Interviewer: The target is a carrier domain-containing protein from Eubacteriales Family XIII. Incertae Sedis, possibly just one domain of it: MTHEEVFQYLLKTVHNCMPDLDVSRFDRDTRFVDTNIDSMGFMLILSKIEGNTGVHVPETEWPGIQTFGEAADAIARHMES

The starting antibody Fv has a heavy chain (HC) and a light chain (LC), each numbered sequentially: VH: EVKLEESGAELVRPGASVTLSCAASGYTFTDPSMHWVKQPPVGGLEWIGTLDPGFDLTAYNQNFKGRATLTADKSSSTAYMELRSLTSEDSAVYYCTRDGVGSGRTIYEFGMAYWGQGTSVTVSS VL: DIQMTQSPSSLSASLGGKVTITCQSSQDINRVLGWYQHKPGKGPRLLIHYSSNLQPDIPSRFSGSGSGRDYSFSISNLEPEDTATYYCLQNLYSPFTFGAGTKLELK

The predicted pose of the binder on its target:
């Protein structure tokens, strides 16, 4: 999958997990802290992706992930390995 | 109304393969992920694998990896599971199930929310 | 893999009564646990998701609670239709794993 396709998959996963959150306005520069997604929500979203795809993003990378674009890029890199 | 209609009962010989189908209706087929779950005659439920039909992403329980293949046909809104190299231990009822998606005020939507009626597979010598 | 220890394996209860079923996970599953009702000849029915959230059209006499590793499911004001096998499912970490089930019979 391309990084853009992974970004769209990430937005779909966020919406499915948090249906009251309007993801239609999010872009790659959108920060998690600006969306009411807290650290628990972030963990739940990544765990859902891992559960459905087998892709694991190591917790050591999480502090460097502040935007949806950065999250999508991290997921995409781990799909490639 | 969400419906998952599974294919009919199968009687197969050891060593053969079987392909089960799950016809979906009442929702956008490509939005939620789908799963397959095994119920043997004695014992509880075992997750086999997950398919996201919109992104063609799959994950498998290690117990079924290499023997199970999950696919979907978007044009017919139908999911499939092929199970190969059957033994008597594969005799079970197999369910297709779909994740819940958002409706209203729930903050976290998790779970296998909609289930088919099950397909009985009997592997006999 | 996460082990789900469900208790009891079976129980018998009186109409109008209350029962409680428990699941303990082998590690923290952050409330990502569902409770299912399963009757012969039908697919399982999701009753409760995210530990305590009732599905639409599920009566409020069904309830769930818990966090971390320890989860409970209760049915109050038992009715004959509640005769079934009940399962918990942890849906956070792959592979997703079910409890062994609890068979409930009404007298």

Designer: Every structure and outcome here comes from computational prediction, and none is measured in an experiment.

Interviewer: What happens with HC F55Y + HC G102M?

Designer: It underperforms the starting design in silico by a wide margin. In CDR-H2, HC F55 rests against target M1, Q8, Y9 and K12, and tyrosine gives up Q8. In CDR-H3, the methionine only grazes the target, while HC F110 loses target K48. The added hydroxyl may fit poorly, but either swap could be responsible. The starting design remains the incumbent, our best so far.

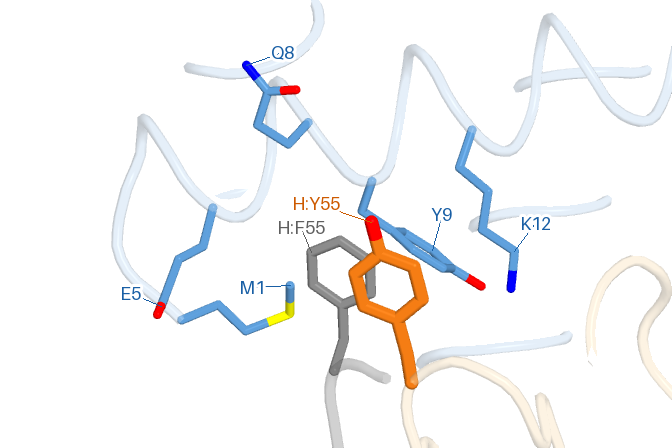
HC F55Y beside target M1, Q8, Y9 and K12, with the old side chain gray, the new one orange and the target residues blue. The close-ups each come from a single predicted structure, whose polar contacts are dashed; the discussion ignores those that don't recur across predictions.

Interviewer: And HC G104N + LC N30Y?

Designer: The predicted effect is positive, making this the incumbent. LC position 30, in CDR-L1, meets target M40 and M43 before and after, but an aromatic ring probably suits those methionines better than a small amide. HC N104, in CDR-H3, merely brushes target P19 and D20. Both swaps carry forward, their separate contributions unknown.

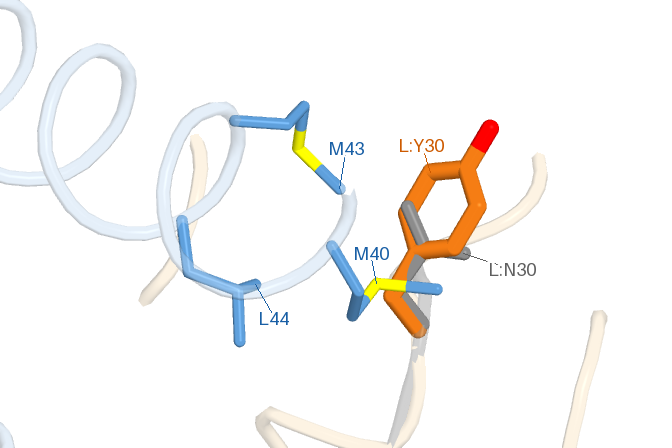
LC N30Y with target M40, M43 and L44.

Interviewer: How does HC D31Y + HC L57Y compare?

Designer: It underperforms the incumbent badly in silico. In CDR-H1, HC Y31 keeps a backbone hydrogen bond to target K12 and reaches H15, but drops the bond to N16. In CDR-H2, HC Y57 bonds to the backbone of target T53 while losing leucine's contact with Y9. New hydrogen bonds, here and elsewhere, apparently cannot repay what is disturbed.

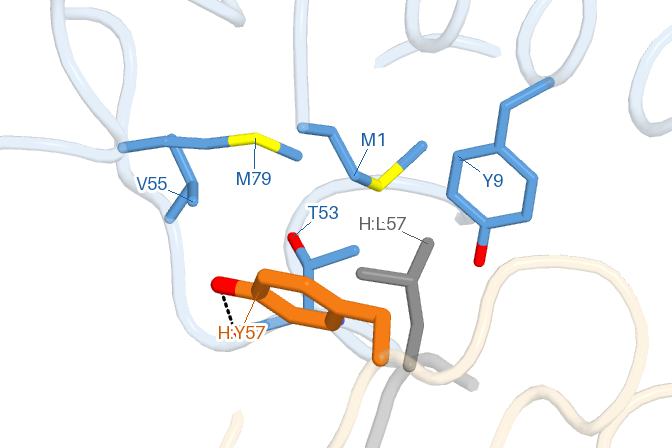
HC L57Y with target M1, Y9, T53, V55 and M79.

Interviewer: What about HC T58R + LC L92Y?

Designer: That pair has a negative predicted effect. HC position 58, in CDR-H2, stays peripheral. In CDR-L3, LC L92 lies against target L44 and S47, whereas tyrosine keeps only S47, adding a hydrogen bond through its backbone. HC E109 also loses its backbone pairing with target C17, which may be part of the cost.

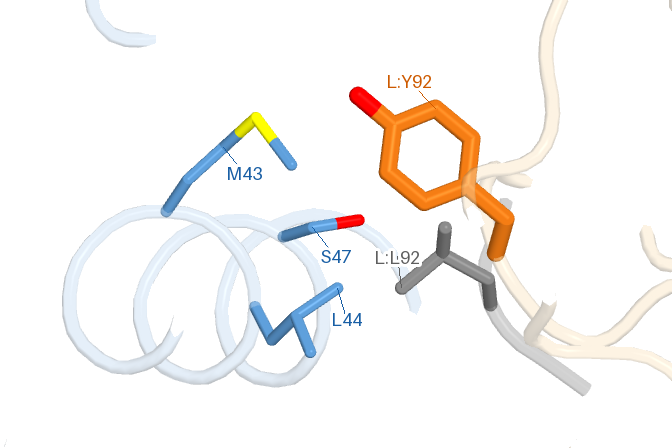
LC L92Y with target M43, L44 and S47.

Interviewer: Where does HC I107W + LC Y50L land?

Designer: It underperforms in silico. The leucine in CDR-L2 settles against target M40 and L44, a plausible hydrophobic match, while the tryptophan in CDR-H3 hardly engages. However, HC L57 loses target T53, and the HC E109 backbone bond to target C17 disappears. The local gain seems to be outweighed elsewhere.

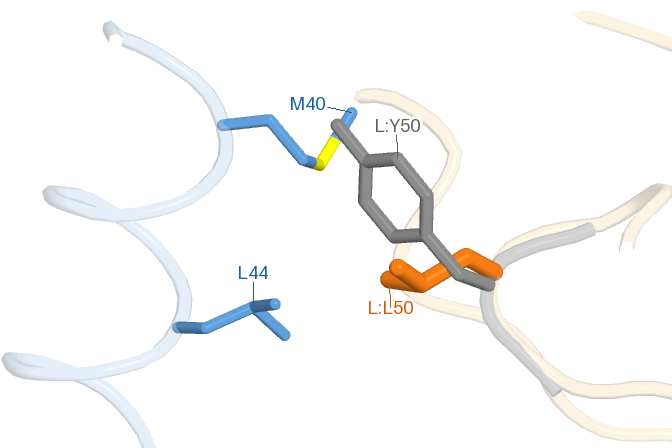
LC Y50L with target M40 and L44, the old binder superimposed on the new pose.

Interviewer: What comes of HC L57Q + LC Y30R?

Designer: A strongly negative predicted effect. HC Q57 retains target M1 and T53 but lets go of Y9 and M79. LC R30 forms a salt bridge with target E59 while giving up M40. Both swaps put more polar groups beside methionines, probably sacrificing useful hydrophobic contact.

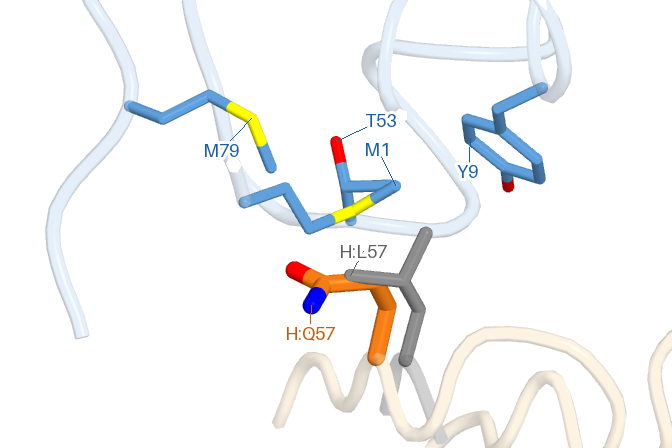
HC L57Q with target M1, Y9, T53 and M79.

Interviewer: And HC P32F + HC I107T + LC S94N?

Designer: This variant outperforms the incumbent in silico and replaces it, so all three swaps carry forward. HC F32, in CDR-H1, skims target K12 and N16, and HC T107 skims target C17, M18 and P19. In CDR-L3, LC N94 touches target G51 more lightly than serine does. These faint contacts don't explain the gain.

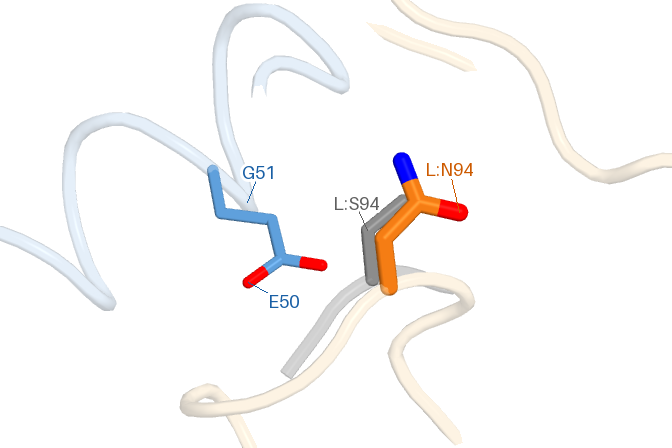
LC S94N with target E50 and G51.

Interviewer: How does HC D99P + HC F110Y fare?

Designer: In silico it underperforms heavily. Both positions lie in CDR-H3. Proline removes the salt bridge from HC D99 to target K48, and HC Y110 trades target L44 for N16. HC E109 also comes away from target C17 and P19. Lost charge pairing and a distorted loop are both plausible causes.

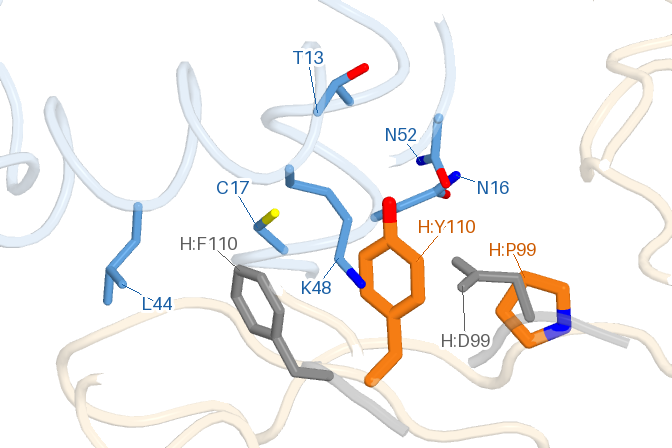
HC D99P + HC F110Y with target N16, C17, L44 and K48.

Interviewer: What about HC D52K + HC F110T?

Designer: The predicted effect is sharply negative, and no reliable arrangement of the complex emerges. In the incumbent, HC D52 in CDR-H2 forms a salt bridge with target K12, and HC F110 nestles against target C17, L44 and K48. Lysine would presumably repel target K12, and threonine would leave much of the ring's space empty.

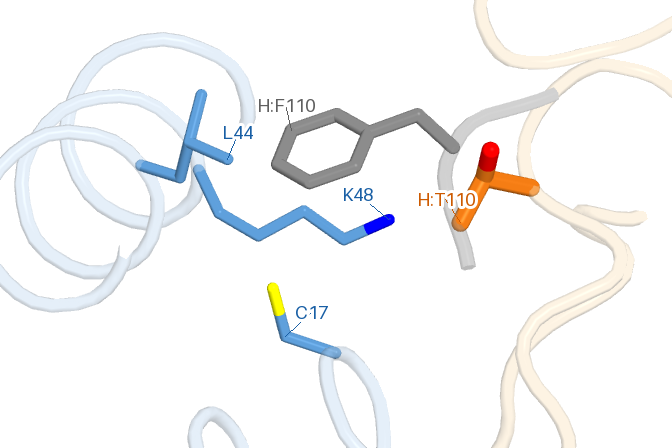
HC F110T with target C17, L44 and K48, the variant superimposed on the earlier design's pose.

Interviewer: What does HC D31Y + HC R105S + LC L92S do?

Designer: It greatly underperforms in silico. The backbone bond from HC position 31 moves from target N16 to K12, and HC S105, in CDR-H3, loses a glancing contact with target D20. LC S92 only brushes target S47, where leucine sits snugly. Both variants containing HC D31Y fall far behind, although neither isolates it.

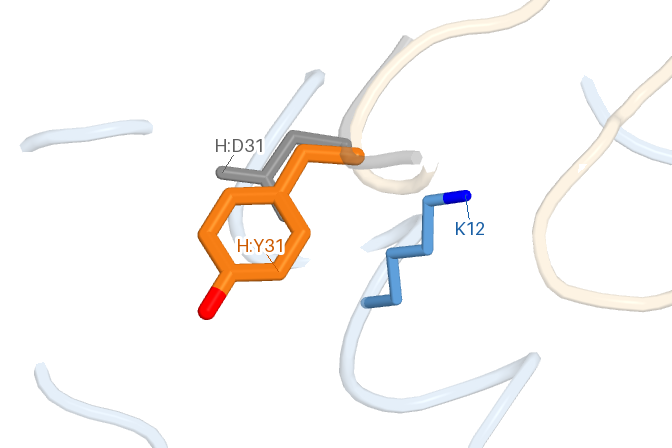
HC D31Y with target K12.

Interviewer: And HC F55M + HC D99N?

Designer: The predicted effect is large and negative, with a placement too uncertain to read new contacts from. Methionine removes the ring that lies against target M1, Q8, Y9 and K12. Asparagine keeps roughly aspartate's shape but lacks the charge that pairs with target K48. Either loss could matter, conservative as the swaps look.

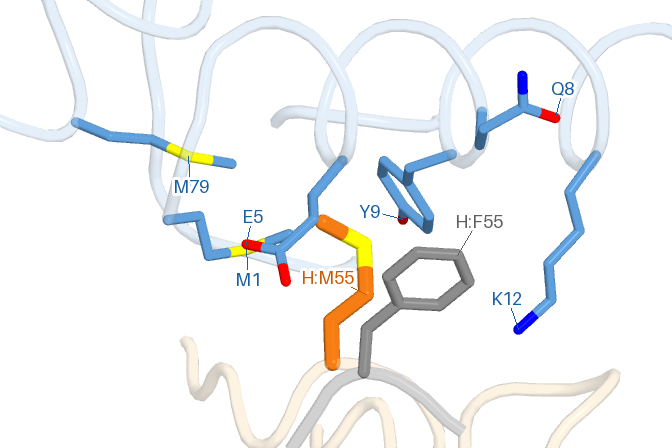
HC F55M with target M1, Q8, Y9, K12 and M79.

Interviewer: How about HC T106S + LC Y30S + LC V32L?

Designer: That combination underperforms substantially in silico. HC position 106 remains at the fringe of the CDR-H3 contact. In CDR-L1, LC L32 gains a firmer contact with target L44, but LC S30 loses target M40 and scarcely reaches M43. Together with the asparagine and arginine results, this suggests those methionines prefer an aromatic neighbour.

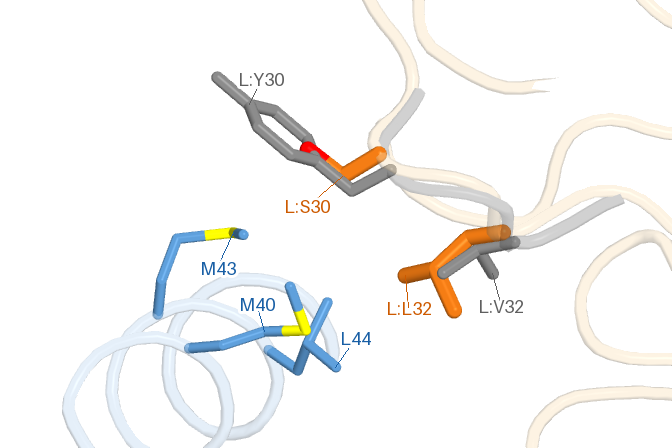
LC Y30S + LC V32L with target M40, M43 and L44.

Interviewer: What happens with HC E109D + LC F96R?

Designer: Its predicted effect is positive, and both swaps enter the new incumbent. HC D109, in CDR-H3, preserves the backbone pairing with target C17 and the contact with P19. In CDR-L3, LC F96 simply rests on target G51, while arginine adds hydrogen bonds to that residue's backbone and to target N52. These may offset its closeness to the positively charged target K48, though the shorter acid could also contribute.

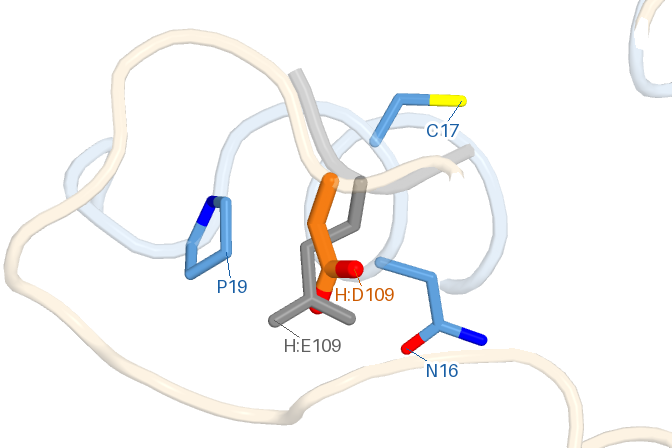
HC E109D with target N16, C17 and P19.

Interviewer: And HC F55H + HC D109K + LC Y93T?

Designer: It underperforms severely in silico, and the complex has no dependable predicted geometry. Histidine puts a smaller, more polar ring where phenylalanine meets target M1 and Y9, and lysine reverses a charge in CDR-H3. LC Y93, in CDR-L3, only grazes target S47 in the incumbent, so the heavy-chain swaps are the likelier causes.

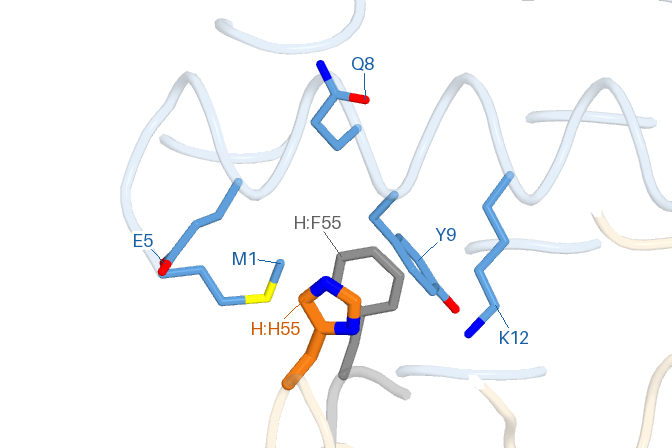
HC F55H with target M1, E5, Q8, Y9 and K12.

Interviewer: Where does HC D109Y + LC N94D land?

Designer: The predicted effect is strongly negative. HC Y109 retains the contacts with target C17 and P19. In the incumbent, LC N94 hydrogen-bonds to the backbone of target G51, and aspartate loses that bond, probably because it lacks the amide donor. LC R96 also comes off target G51, and HC T50 off target N52, suggesting that this whole patch loosens.

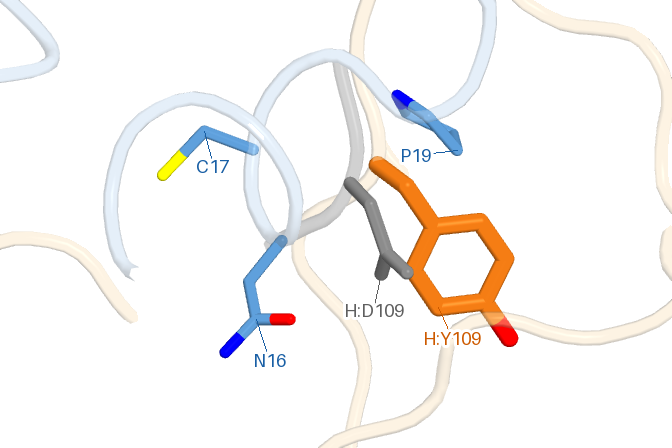
HC D109Y with target N16, C17 and P19.

Interviewer: What about HC A59L + HC S103L + HC D109W?

Designer: By a large margin, it underperforms in silico. HC L59, in CDR-H2, adds target G54 to alanine's contacts with N52 and T53. HC L103, in CDR-H3, finds no steady partner, and HC W109 keeps target C17 and P19. The contacts don't account for the drop, although this variant again removes the acid at HC position 109.

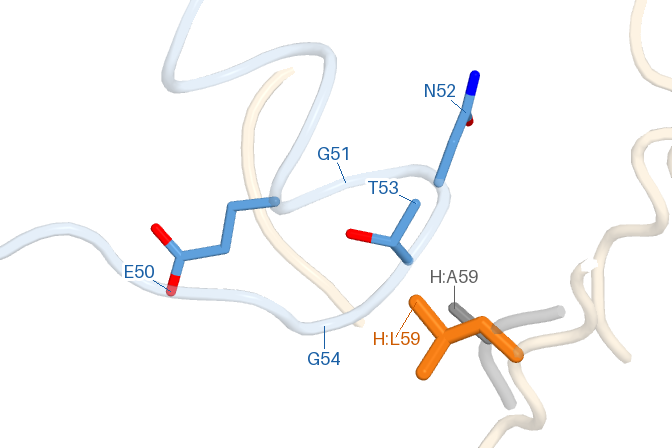
HC A59L with target E50, G51, N52, T53 and G54.

Interviewer: How does HC F32P + HC T107I + LC R96Y fare?

Designer: It has a large negative predicted effect. The heavy-chain swaps restore starting residues at lightly engaged positions, and LC Y96 keeps the hydrogen bonds to target G51 and N52. But HC D109 leaves target C17 and P19 and takes over the salt bridge to target K48 from HC D99. That rearrangement may be the cost, though no single swap can be blamed.

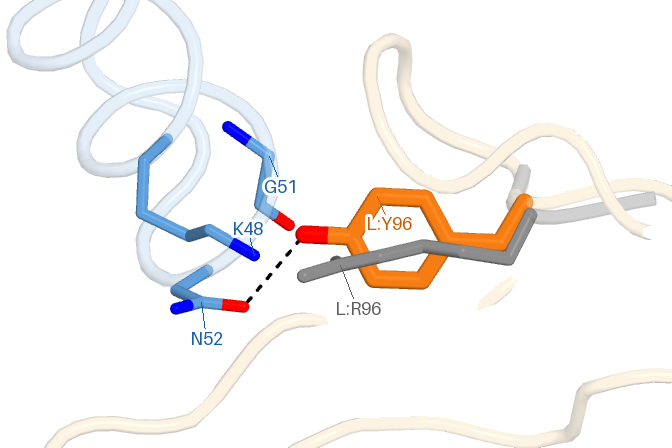
LC R96Y with target K48, G51 and N52.

Interviewer: And HC T50I + HC Y108A + LC L92I?

Designer: This variant underperforms heavily in silico. HC I50, in CDR-H2, keeps target N52, and LC I92 keeps target S47. In CDR-H3, HC Y108 covers target M18, G41 and L44 and bonds to the G41 backbone, whereas alanine touches only target P19. The HC D109 backbone pairing also slips from target C17 to N16. Losing the tyrosine is the likeliest explanation.

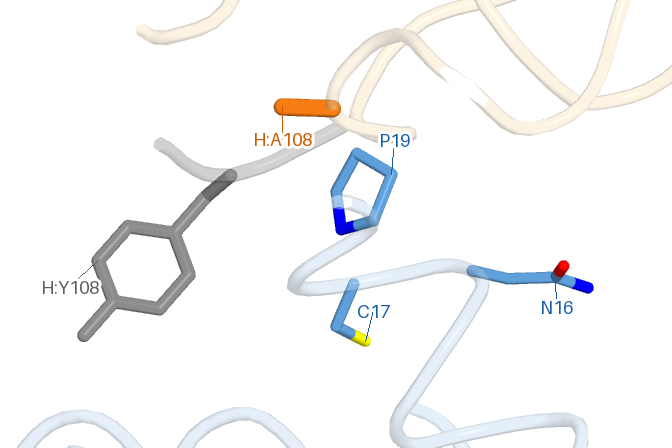
HC Y108A with target N16, C17 and P19, the old binder superimposed on the new pose.

Interviewer: Which design is best overall?

Designer: The incumbent carrying HC P32F + HC G104N + HC I107T + HC E109D + LC N30Y + LC S94N + LC F96R. It far outperforms the start in silico, and its interface is predicted with confidence.

Its sequence is: VH: EVKLEESGAELVRPGASVTLSCAASGYTFTDFSMHWVKQPPVGGLEWIGTLDPGFDLTAYNQNFKGRATLTADKSSSTAYMELRSLTSEDSAVYYCTRDGVGSNRTTYDFGMAYWGQGTSVTVSS VL: DIQMTQSPSSLSASLGGKVTITCQSSQDIYRVLGWYQHKPGKGPRLLIHYSSNLQPDIPSRFSGSGSGRDYSFSISNLEPEDTATYYCLQNLYNPRTFGAGTKLELK

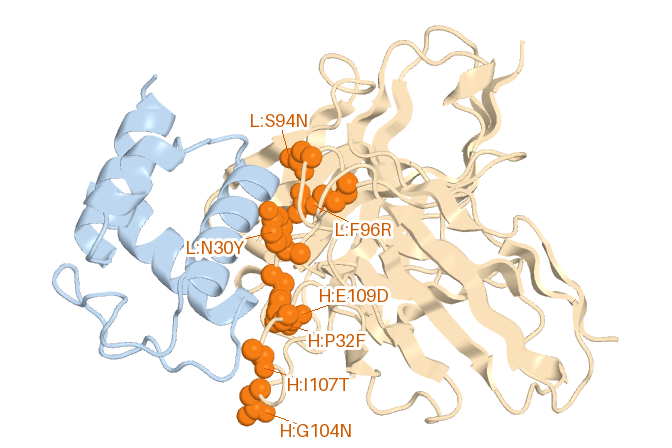
The whole final complex, with the target pale blue, the binder pale orange and side chains that differ from the start as orange spheres.

Interviewer: What does this target want from a binder?

Designer: Since the swaps come in groups, each preference is an inference. The predictions favor acids at HC D52 and HC D99, facing target K12 and K48. They also favor well-fitted hydrophobic side chains: HC F55 and HC L57 around target M1 and Y9, the rings of HC Y108 and HC F110 around target L44, LC Y30 against target M40 and M43, and LC L92 beside target S47.

Hydrogen bonds complete the modelled interface. The backbones of HC T30 and HC D31 reach target K12 and N16, and the donors LC N94 and LC R96 suit the backbone of target G51, with the arginine also bonding to target N52. HC position 109 pairs with the backbone of target C17 and seems best kept acidic.

The predictions argue against removing or reversing those acids, shrinking the aromatic side chains, making the hydrophobic positions more polar, even by a hydroxyl, or pulling CDR-H3 away from target C17. They favor preserving this core over gaining extra contacts at its expense.